User: The target is a sugar nucleotidyltransferase from Aeribacillus.

Target sequence: MKGVILAGGKGTRLKPFTNVINKHLLPVGKFPMICWPISRLKEAGIKDILIVTNEEHLPQFFKIIGNGESLNVNIQYTIQKEPNGIGDGVRKAEFFTNGDPFVLLLGDNIFEMNLSSFLKSFEKSGNEAQLFLKEVDEPSRYGVAFLDKEKKEITDLVEKPTYSKSNLCITGIYLYKPVVFHVLNEIKPSLRGEYEITDVNRKFLEKGTIGFSYVEGFWSDAGTYESWVDANLFAFHQINSKV

Starting binder sequence: MKYKEDDALYAQYALFEVNGASVDIKIYIFKNKDKKKLDLIVNVEASDSEGNEKILELEETIYIKDLKKELLKAMIEAHTFAVNFVEEVKKRLQ

Here is the predicted structure of the unmutated complex.
Amino acid sequence: MKGVILAGGKGTRLKPFTNVINKHLLPVGKFPMICWPISRLKEAGIKDILIVTNEEHLPQFFKIIGNGESLNVNIQYTIQKEPNGIGDGVRKAEFFTNGDPFVLLLGDNIFEMNLSSFLKSFEKSGNEAQLFLKEVDEPSRYGVAFLDKEKKEITDLVEKPTYSKSNLCITGIYLYKPVVFHVLNEIKPSLRGEYEITDVNRKFLEKGTIGFSYVEGFWSDAGTYESWVDANLFAFHQINSKV
Amino acid sequence: MKYKEDDALYAQYALFEVNGASVDIKIYIFKNKDKKKLDLIVNVEASDSEGNEKILELEETIYIKDLKKELLKAMIEAHTFAVNFVEEVKKRLQ
């Protein structure tokens, strides 16, 4: 199983920090933000990692993160030239994944949950996609999942709903089988001009081949000052606990 | 500085070029001996190929009344200090 990290985007909600450095290279504690999802992939036994970023920021990533040798992983890079959404970023990973199932992580997702058991379960399952869900206070910021609690099944997926009875956010943690690249050819850009990951996942919902798990423990998307500070508070607690 | 870098709770390093000058930015947050306090340290340095150098430091002690609020404020202040330094380097090397 391979790992794919999406580290595109300009990080406009974190200005002025992002005027100088890519968002995913800003610190969480003592480490660049992206080192946290890299660590989760390594912990789960994943050695081959692709980072998808933009051309402008690639030199920063290579200088700070490198090829992964110091982390005992293999890191490759590819470029998403246009900010055409998460789905387009995933499309850039097809050659790297080379017919293997993979973990997709958004580079700003900071979490403590170990993925290894979920990877093993997913590989043996009939599911083609797996989502990871977290209860949140402001579901309108996120893609949201609706569940049939008796059957333990996803019933709907809605991108950034204005009003929602569900508070289950779809986190930036995904598992996919290679068929996702065929599904990506079937979707069209959203009204905002992006290839939305929610539209990809809705295709798997229609096929009945999507599963879910809950994210246990800390999770933050680190995409705002508040969520970024929450991630830093989490990192401070980890450091103090080990001292 | 009065702390070891390994003891930092938060550490940012950035090195890049601005108008032919090398700019080095380091931001640290340390836990003070007084557990009700944090120390913010920002070091900014620029040097060019002609031997001109500028070095500035910000050091501030932060009393913790609400850790999340104080940490957010410190991070914004540190970044603003660093960005202002970069803009000064741009102006003086025109």
């Amino acid at each position: 199983m391979k790992g794919v990290i999406l580290a595109g985007g300009k990080g406009t909600r974190l200005k002025p920090f992002t005027n100088v450095i890519n968002k995913h290279l800003l610190p969480v504690g003592k480490f660049p933000m992206i080192c946290w999802p890299i660590s989760r992939l390594k912990e789960a036994g994943i050695k081959d990692i692709l980072i998808v970023t933009n051309e402008e920021h690639l030199p920063q990533f290579f200088k700070i993160i490198g090829n992964g040798e110091s982390l005992n992983v293999n890191i490759q890079y590819t470029i998403q030239k246009e900010p055409n959404g998460i789905g387009d970023g995933v499309r850039k990973a097809e050659f790297f994944t080379n017919g293997d199932p993979f973990v997709l992580l958004l580079g700003d997702n900071i979490f403590e949950m170990n993925l290894s058991s979920f990877l093993k379960s997913f590989e043996k399952s009939g599911n083609e996609a797996q989502l990871f869900l977290k209860e949140v206070d402001e579901p309108s910021r996120y893609g949201v999942a609706f569940l049939d609690k008796e059957k333990k099944e996803i019933t709907d997926l809605v991108e950034k709903p204005t009003y929602s009875k569900s508070n289950l956010c779809i986190t930036g943690i995904y598992l996919y089988k290679p068929v996702v690249f065929h599904v990506l050819n079937e979707i069209k850009p959203s009204l905002r001009g992006e290839y939305e990951i929610t539209d990809v996942n809705r295709k798997f919902l229609e096929k009945g081949t999507i599963g879910f798990s809950y994210v246990e423990g800390f999770w933050s998307d680190a995409g705002t000052y508040e969520s970024w500070v929450d991630a830093n508070l989490f990192a401070f607690h980890q450091i103090n606990s080990k001292v | 500085m009065k702390y070891k870098e390994d003891d930092a709770l938060y550490a940012q390093y950035a090195l890049f070029e601005v108008n032919g000058a090398s700019v080095d930015i380091k931001i640290y947050i340390f836990k003070n001996k007084d557990k009700k306090k944090l120390d913010l340290i920002v070091n900014v340095e620029a040097s060019d190929s002609e031997g001109n150098e500028k070095i500035l430091e910000l050091e501030e002690t932060i009393y913790i009344k609400d850790l999340k609020k104080e940490l957010l404020k410190a991070m914004i202040e540190a970044h603003t200090f660093a960005v202002n330094f970069v803009e000064e380097v741009k102006k003086r090397l025109q």

Model: All structures and effects on binding here come from computational prediction rather than measurement.

User: M75, on the binder's helix, rests against target W228 and N232. Does M75V weaken or strengthen the association?

Model: It is predicted to weaken it, and no reliable bound arrangement emerges. Short, branched valine may lack methionine's reach.

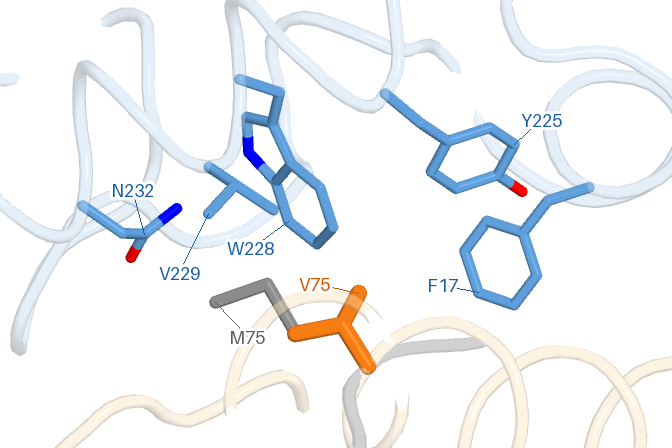
M75V beside target F17, Y225, W228, V229 and N232, with the old side chain gray, the new one orange and target residues blue. Dashes in these pictures mark polar contacts in a single prediction; the text follows the consensus of the predictions, so the two can differ.

User: Helix residue L71 touches target V229, L233 and F236. Hypothetically, would L71M make binding worse or better?

Model: Worse, the predictions say, again without a dependable placement. This hydrophobic patch may prefer something less flexible than methionine.

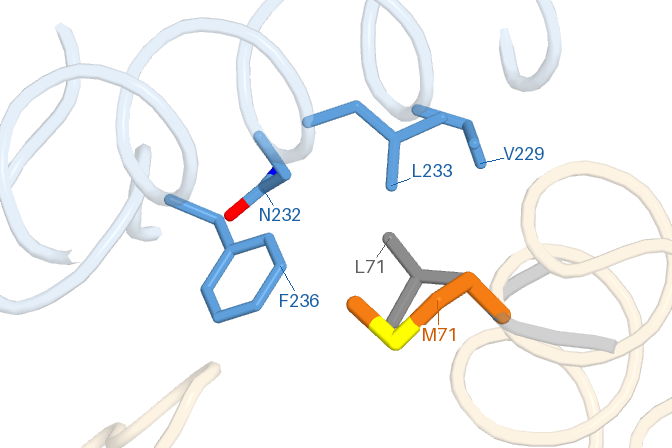
L71M with target V229, N232, L233 and F236.

User: Back at M75, against target W228 and N232, does M75F sacrifice binding strength?

Model: Yes, predicted strength drops, and the binder's position is uncertain. Since valine also loses, the site probably needs methionine's long, pliable shape as well as its hydrophobicity.

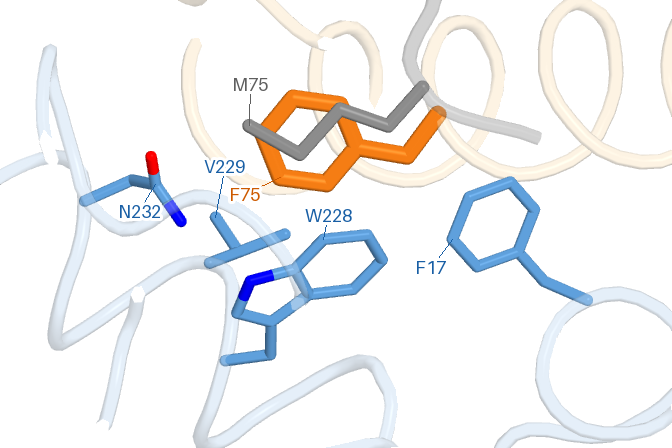
M75F with target F17, W228, V229 and N232.

User: A11, on the binder's first strand, hydrogen-bonds backbone to backbone with target G29. I29, on the second, has no consistent contact. Would A11V+I29F hurt how the binder sticks?

Model: No, it is predicted to help greatly, and this becomes the working design. V11 and F29 both meet target F236, plausibly burying its ring, though their contributions can't be separated. The binder also shifts: its Y13 takes over the backbone pairing with target G29 and touches K30, and its Q12 hydrogen-bonds to target N232. Binder D6 loses its bond to target K30, and binder Y10 leaves target P27 and W228.

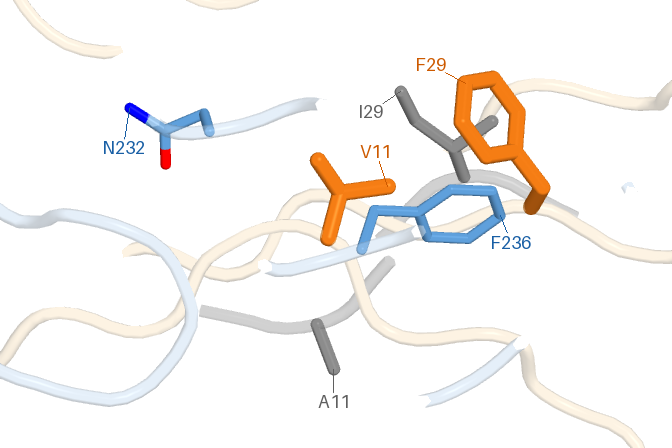
A11V+I29F with target N232 and F236, the old binder overlaid on the new pose.

User: Binder E17, on the first strand, forms a salt bridge with target K63, and helix residue L72 touches target Y225 and V229. Up, down or flat: binding after E17D+L72I?

Model: Sharply down in the prediction. D17 keeps the salt bridge, while I72 holds target V229 but loses Y225. That suggests isoleucine's branching fits poorly, although the shorter aspartate could contribute.

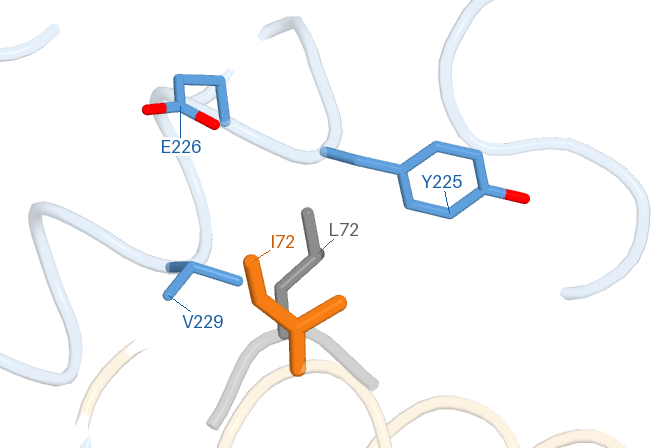
L72I with target Y225, E226 and V229.

User: F16, on the first strand, contacts target I21, and helix residue V83 contacts target F17 and V20. Does F16L+V83L weaken or strengthen the association?

Model: It weakens the predicted association considerably. L16 still reaches target I21, and L83 keeps target V20 but trades F17 for P16. Either the lost ring at 16 or the extra bulk at 83 could be responsible.

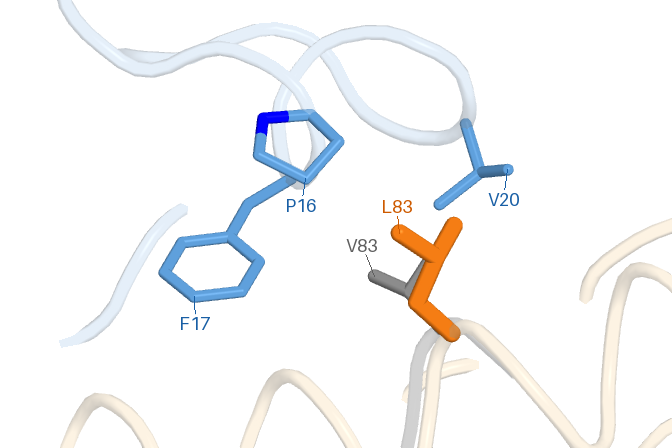
V83L with target P16, F17 and V20.

User: On the helix, I76 touches target F17 and Y225, and H79 touches target F17, P27 and W228. Would I76F+H79M make binding worse or better?

Model: Much worse, as modelled. F76 keeps the same partners, but M79 retains only target F17, and binder Q12 loses its bond to target N232. Histidine's flat ring may suit this aromatic-lined recess, though F76 may share the blame.

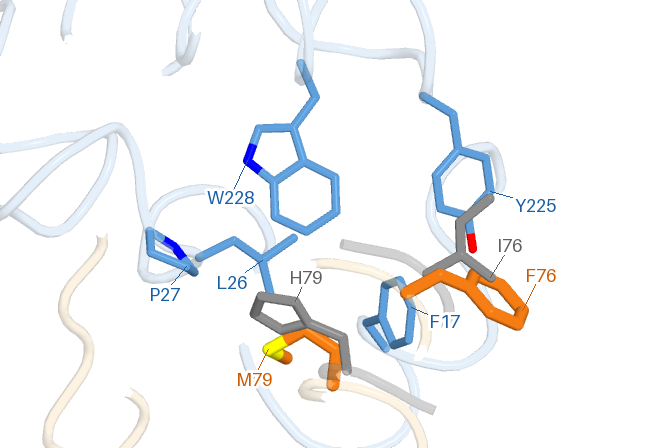
I76F+H79M with target F17, L26, P27, Y225 and W228.

User: Binder F16 sits against target I21, and L71 now against target V229 and L233. Does F16Y+L71F sacrifice binding strength?

Model: No, predicted strength improves, making this the working design. Y16 stays on target I21, while F71 adds target N232 to leucine's partners. Binder Y10 gains hydrogen bonds to the backbone of target G29 and N232 and touches A235, while binder L9 leaves target F236. A broad, rigid ring at 71 may fill the surface better than leucine or methionine, but neither substitution is tested alone.

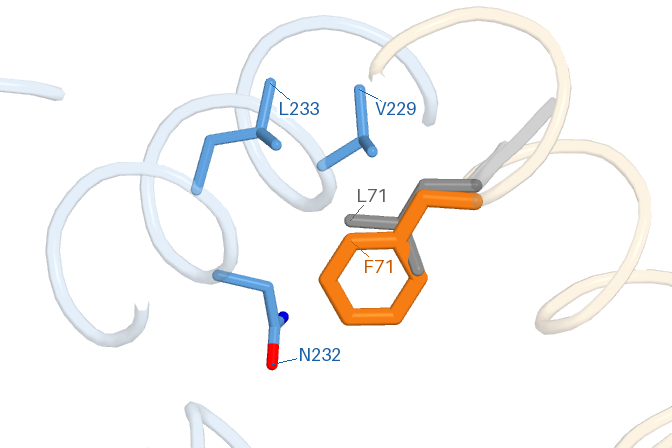
L71F with target V229, N232 and L233.

User: L15, on the first strand, grazes target I64, and binder M75 touches target W228, V229 and N232. Would L15M+M75F hurt how the binder sticks?

Model: Yes, it is predicted to hurt badly. M15 finds no lasting partner, and F75 keeps only target W228. Binder Y10 loses its bonds to the target backbone, and binder L72 leaves target Y225. Together with the earlier loss for M75F alone, this suggests a ring fits poorly at 75.

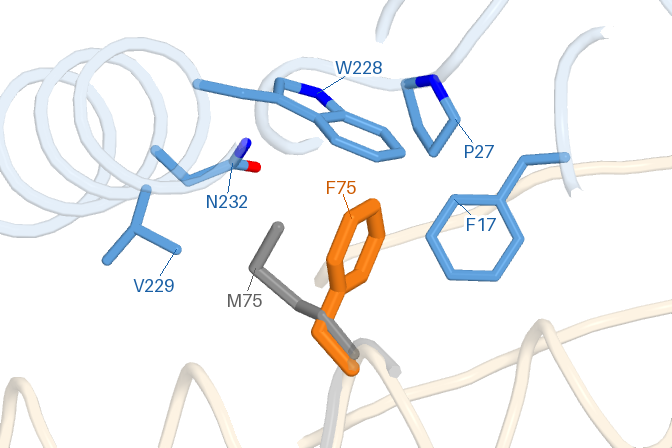
M75F with target F17, P27, W228, V229 and N232.

User: Binder F29 lies on target F236, and L72 on target Y225 and V229. Up, down or flat after F29I+L72F?

Model: Predicted binding is far down, with no trustworthy complex to inspect. Removing the ring at 29 may uncover target F236, and adding one at 72 may crowd the helix.

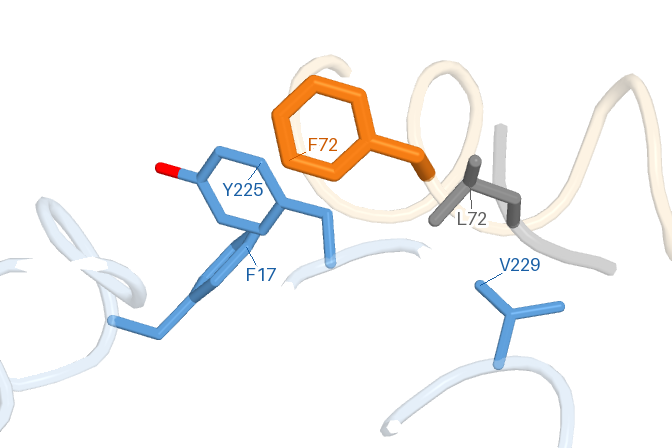
L72F with target F17, Y225 and V229.

User: Binder L15 brushes target I64, and helix residue L67 touches target L233 and F236. Does L15Y+L67F weaken or strengthen the association?

Model: It is expected to weaken it greatly. Y15 makes no stable contact, and F67 keeps leucine's partners. However, binder F29 loses target F236, and binder Y10 loses target A235 and its bond to G29. Perhaps another ring near target F236 displaces its neighbours, though Y15 can't be excluded.

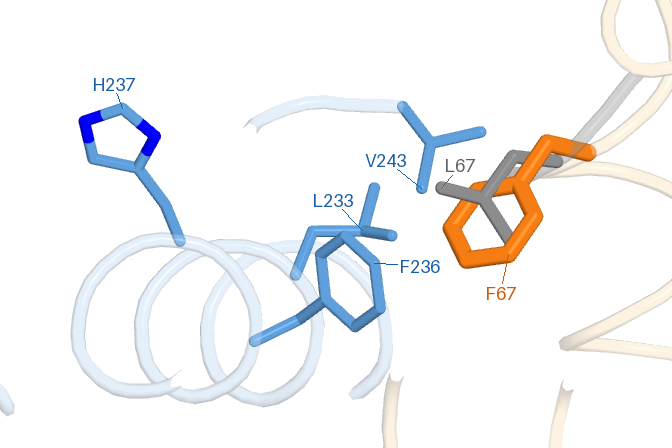
L67F with target L233, F236, H237 and V243.

User: Binder I76 now only skims target F17. Hypothetically, would I76R make binding worse or better?

Model: Far worse, by prediction. R76 reaches target Y225 and binder L9 regains target F236, but binder M75 loses target N232. Arginine gains no salt bridge, so its charge and bulk may be unwelcome among these aromatic residues.

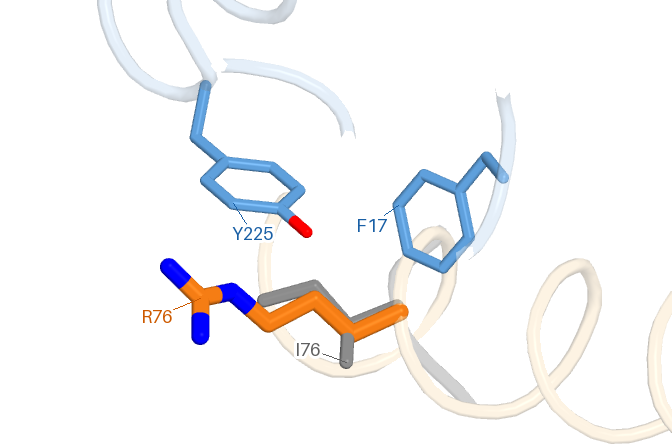
I76R with target F17 and Y225.

User: Along the helix, L72 contacts target Y225 and V229, and V86 contacts target V20. Does L72F+V86L sacrifice binding strength?

Model: Yes, the predicted loss is large. F72 keeps its partners, and L86 adds target I21. Binder I64 reaches target V243 and binder E87 hydrogen-bonds to target N19, but binder F71 loses target V229 and binder V83 loses target P16. The larger side chains may unsettle the helix despite the added contacts.

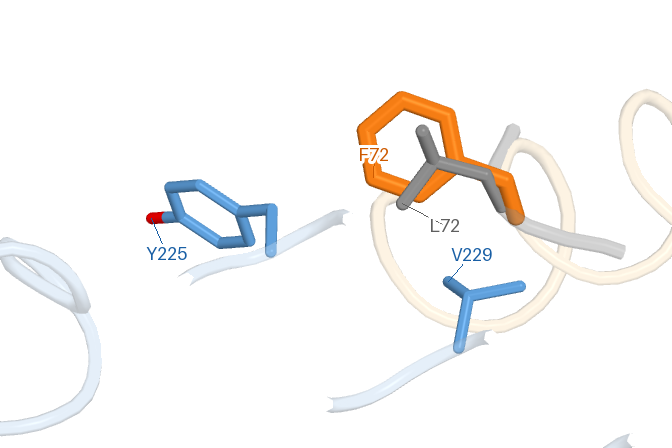
L72F with target Y225 and V229.

User: Binder Y16 touches target I21, and V83 touches target P16, F17 and V20. Would Y16F+V83T hurt how the binder sticks?

Model: Yes, it should hurt a lot, according to the prediction. The binder shifts, and neither new residue keeps a regular contact. Binder Y10 loses its hydrogen bonds to target G29 and N232, although binder F71 gains target F236. Threonine's hydroxyl probably suits valine's nonpolar patch poorly, but Y16F may also matter.

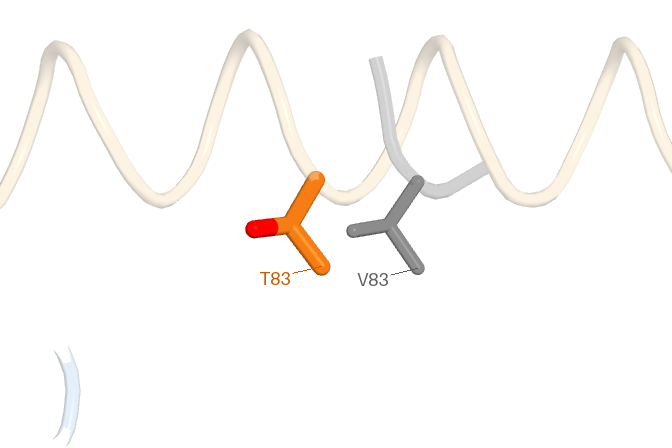
V83T, with the old binder overlaid on the new pose and no target residue close enough to draw.

User: Y13, on the first strand, pairs its backbone with target G29, and binder Y16 touches target I21. Up, down or flat after Y13W+Y16F?

Model: Down, as computed. W13 and F16 preserve those interactions. Binder Y10 gains packing against target N232 and I239, while binder M75 loses target N232. These contacts don't clearly explain the decline.

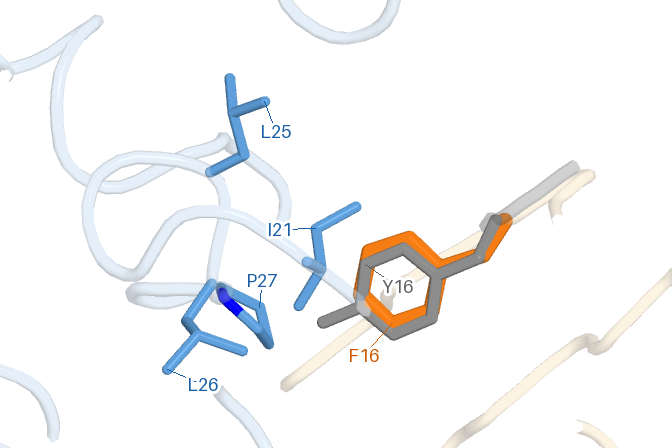
Y16F with target I21, L25, L26 and P27.

User: L38, on the binder's third strand, makes only glancing contact with target F236. Does L38A weaken or strengthen the association?

Model: It weakens it substantially in the prediction. A38 no longer reaches the target, but so faint a contact hardly explains the loss. Leucine may support the binder's own core.

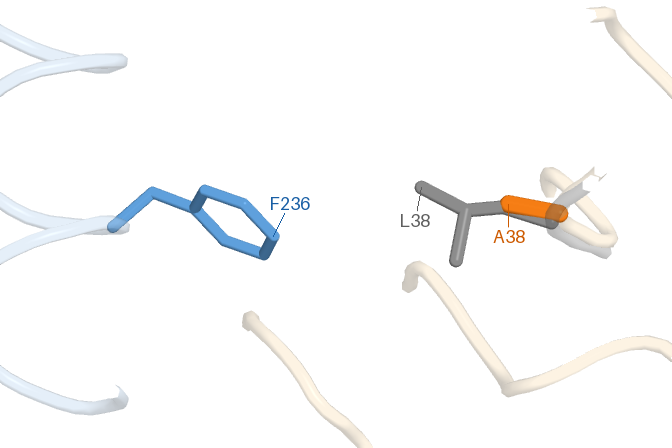
L38A with target F236.

User: Binder L72 rests on target Y225 and V229. Would L72P make binding worse or better?

Model: The prediction is much worse. P72 keeps target V229 but loses Y225. Proline is short and lacks the backbone hydrogen that a helix needs, so it probably disturbs both packing and fold.

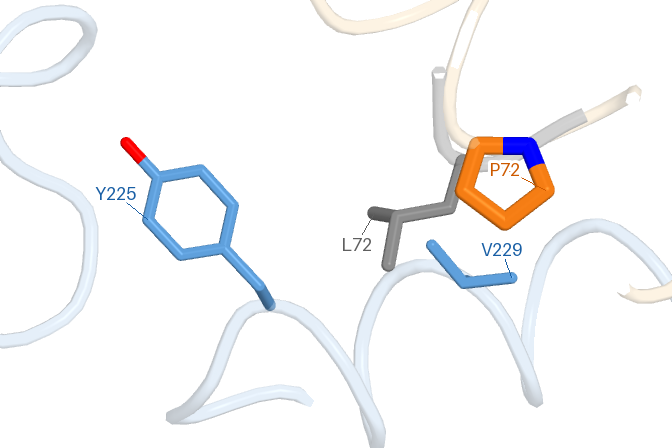
L72P with target Y225 and V229.

User: Y10, on the first strand, hydrogen-bonds to target N232 and the backbone of G29 and N232, and lies against G29, A235 and F236. Does Y10L sacrifice binding strength?

Model: No, predicted strength improves, and the substitution is kept. L10 touches target K30 instead. Binder L9 and V11 gain target F236, while binder L67 loses it. The smaller side chain may let the strand settle against that ring, outweighing the lost hydrogen bonds.

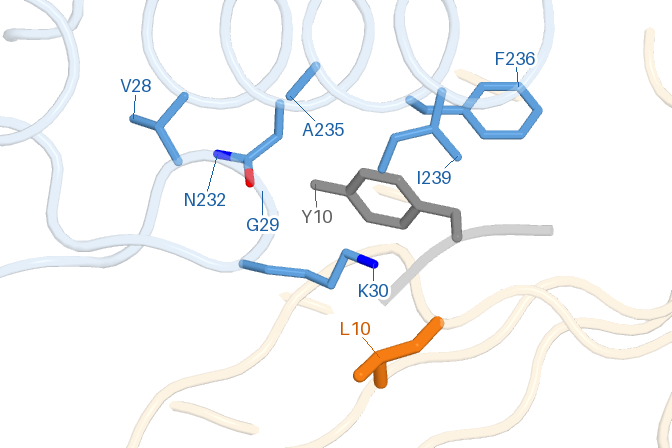
Y10L with target V28, G29, K30, N232, A235, F236 and I239.

User: Which design is best overall, and what does this target want?

Model: The best carries Y10L+A11V+F16Y+I29F+L71F. It is predicted to bind far better than the start, with a confidently modelled interface.

Final binder sequence: MKYKEDDALLVQYALYEVNGASVDIKIYFFKNKDKKKLDLIVNVEASDSEGNEKILELEETIYIKDLKKEFLKAMIEAHTFAVNFVEEVKKRLQ

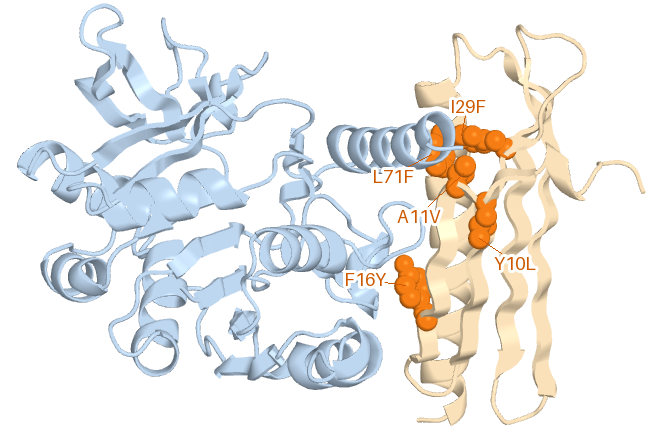
The final complex, with the target pale blue, the binder pale orange and side chains that differ from the start as orange spheres.

The predictions favor hydrophobic cover for target F236, supplied by binder L9, V11 and F29, with leucine rather than tyrosine at 10. The best design also pairs its Y13 backbone with target G29, bonds its Q12 to target N232 and rests its Y16 on target I21. Salt bridges link binder E17 to target K63, and binder K68 to target E226 and D230.

On the binder's helix, they favor closely fitted side chains: leucine at 67 and a ring at 71 against target L233, leucine at 72 against Y225 and V229, and flexible methionine at 75 against W228. Binder I76, H79, V83 and V86 cover the patch around target F17 and V20.

They disfavor valine or phenylalanine at binder position 75, methionine at 71, proline at 72, charged arginine at 76 and trimming L38. Extra bulk at 67, 72, 83 or 86 and a polar group at 83 also look unfavorable, though that evidence comes only from paired substitutions.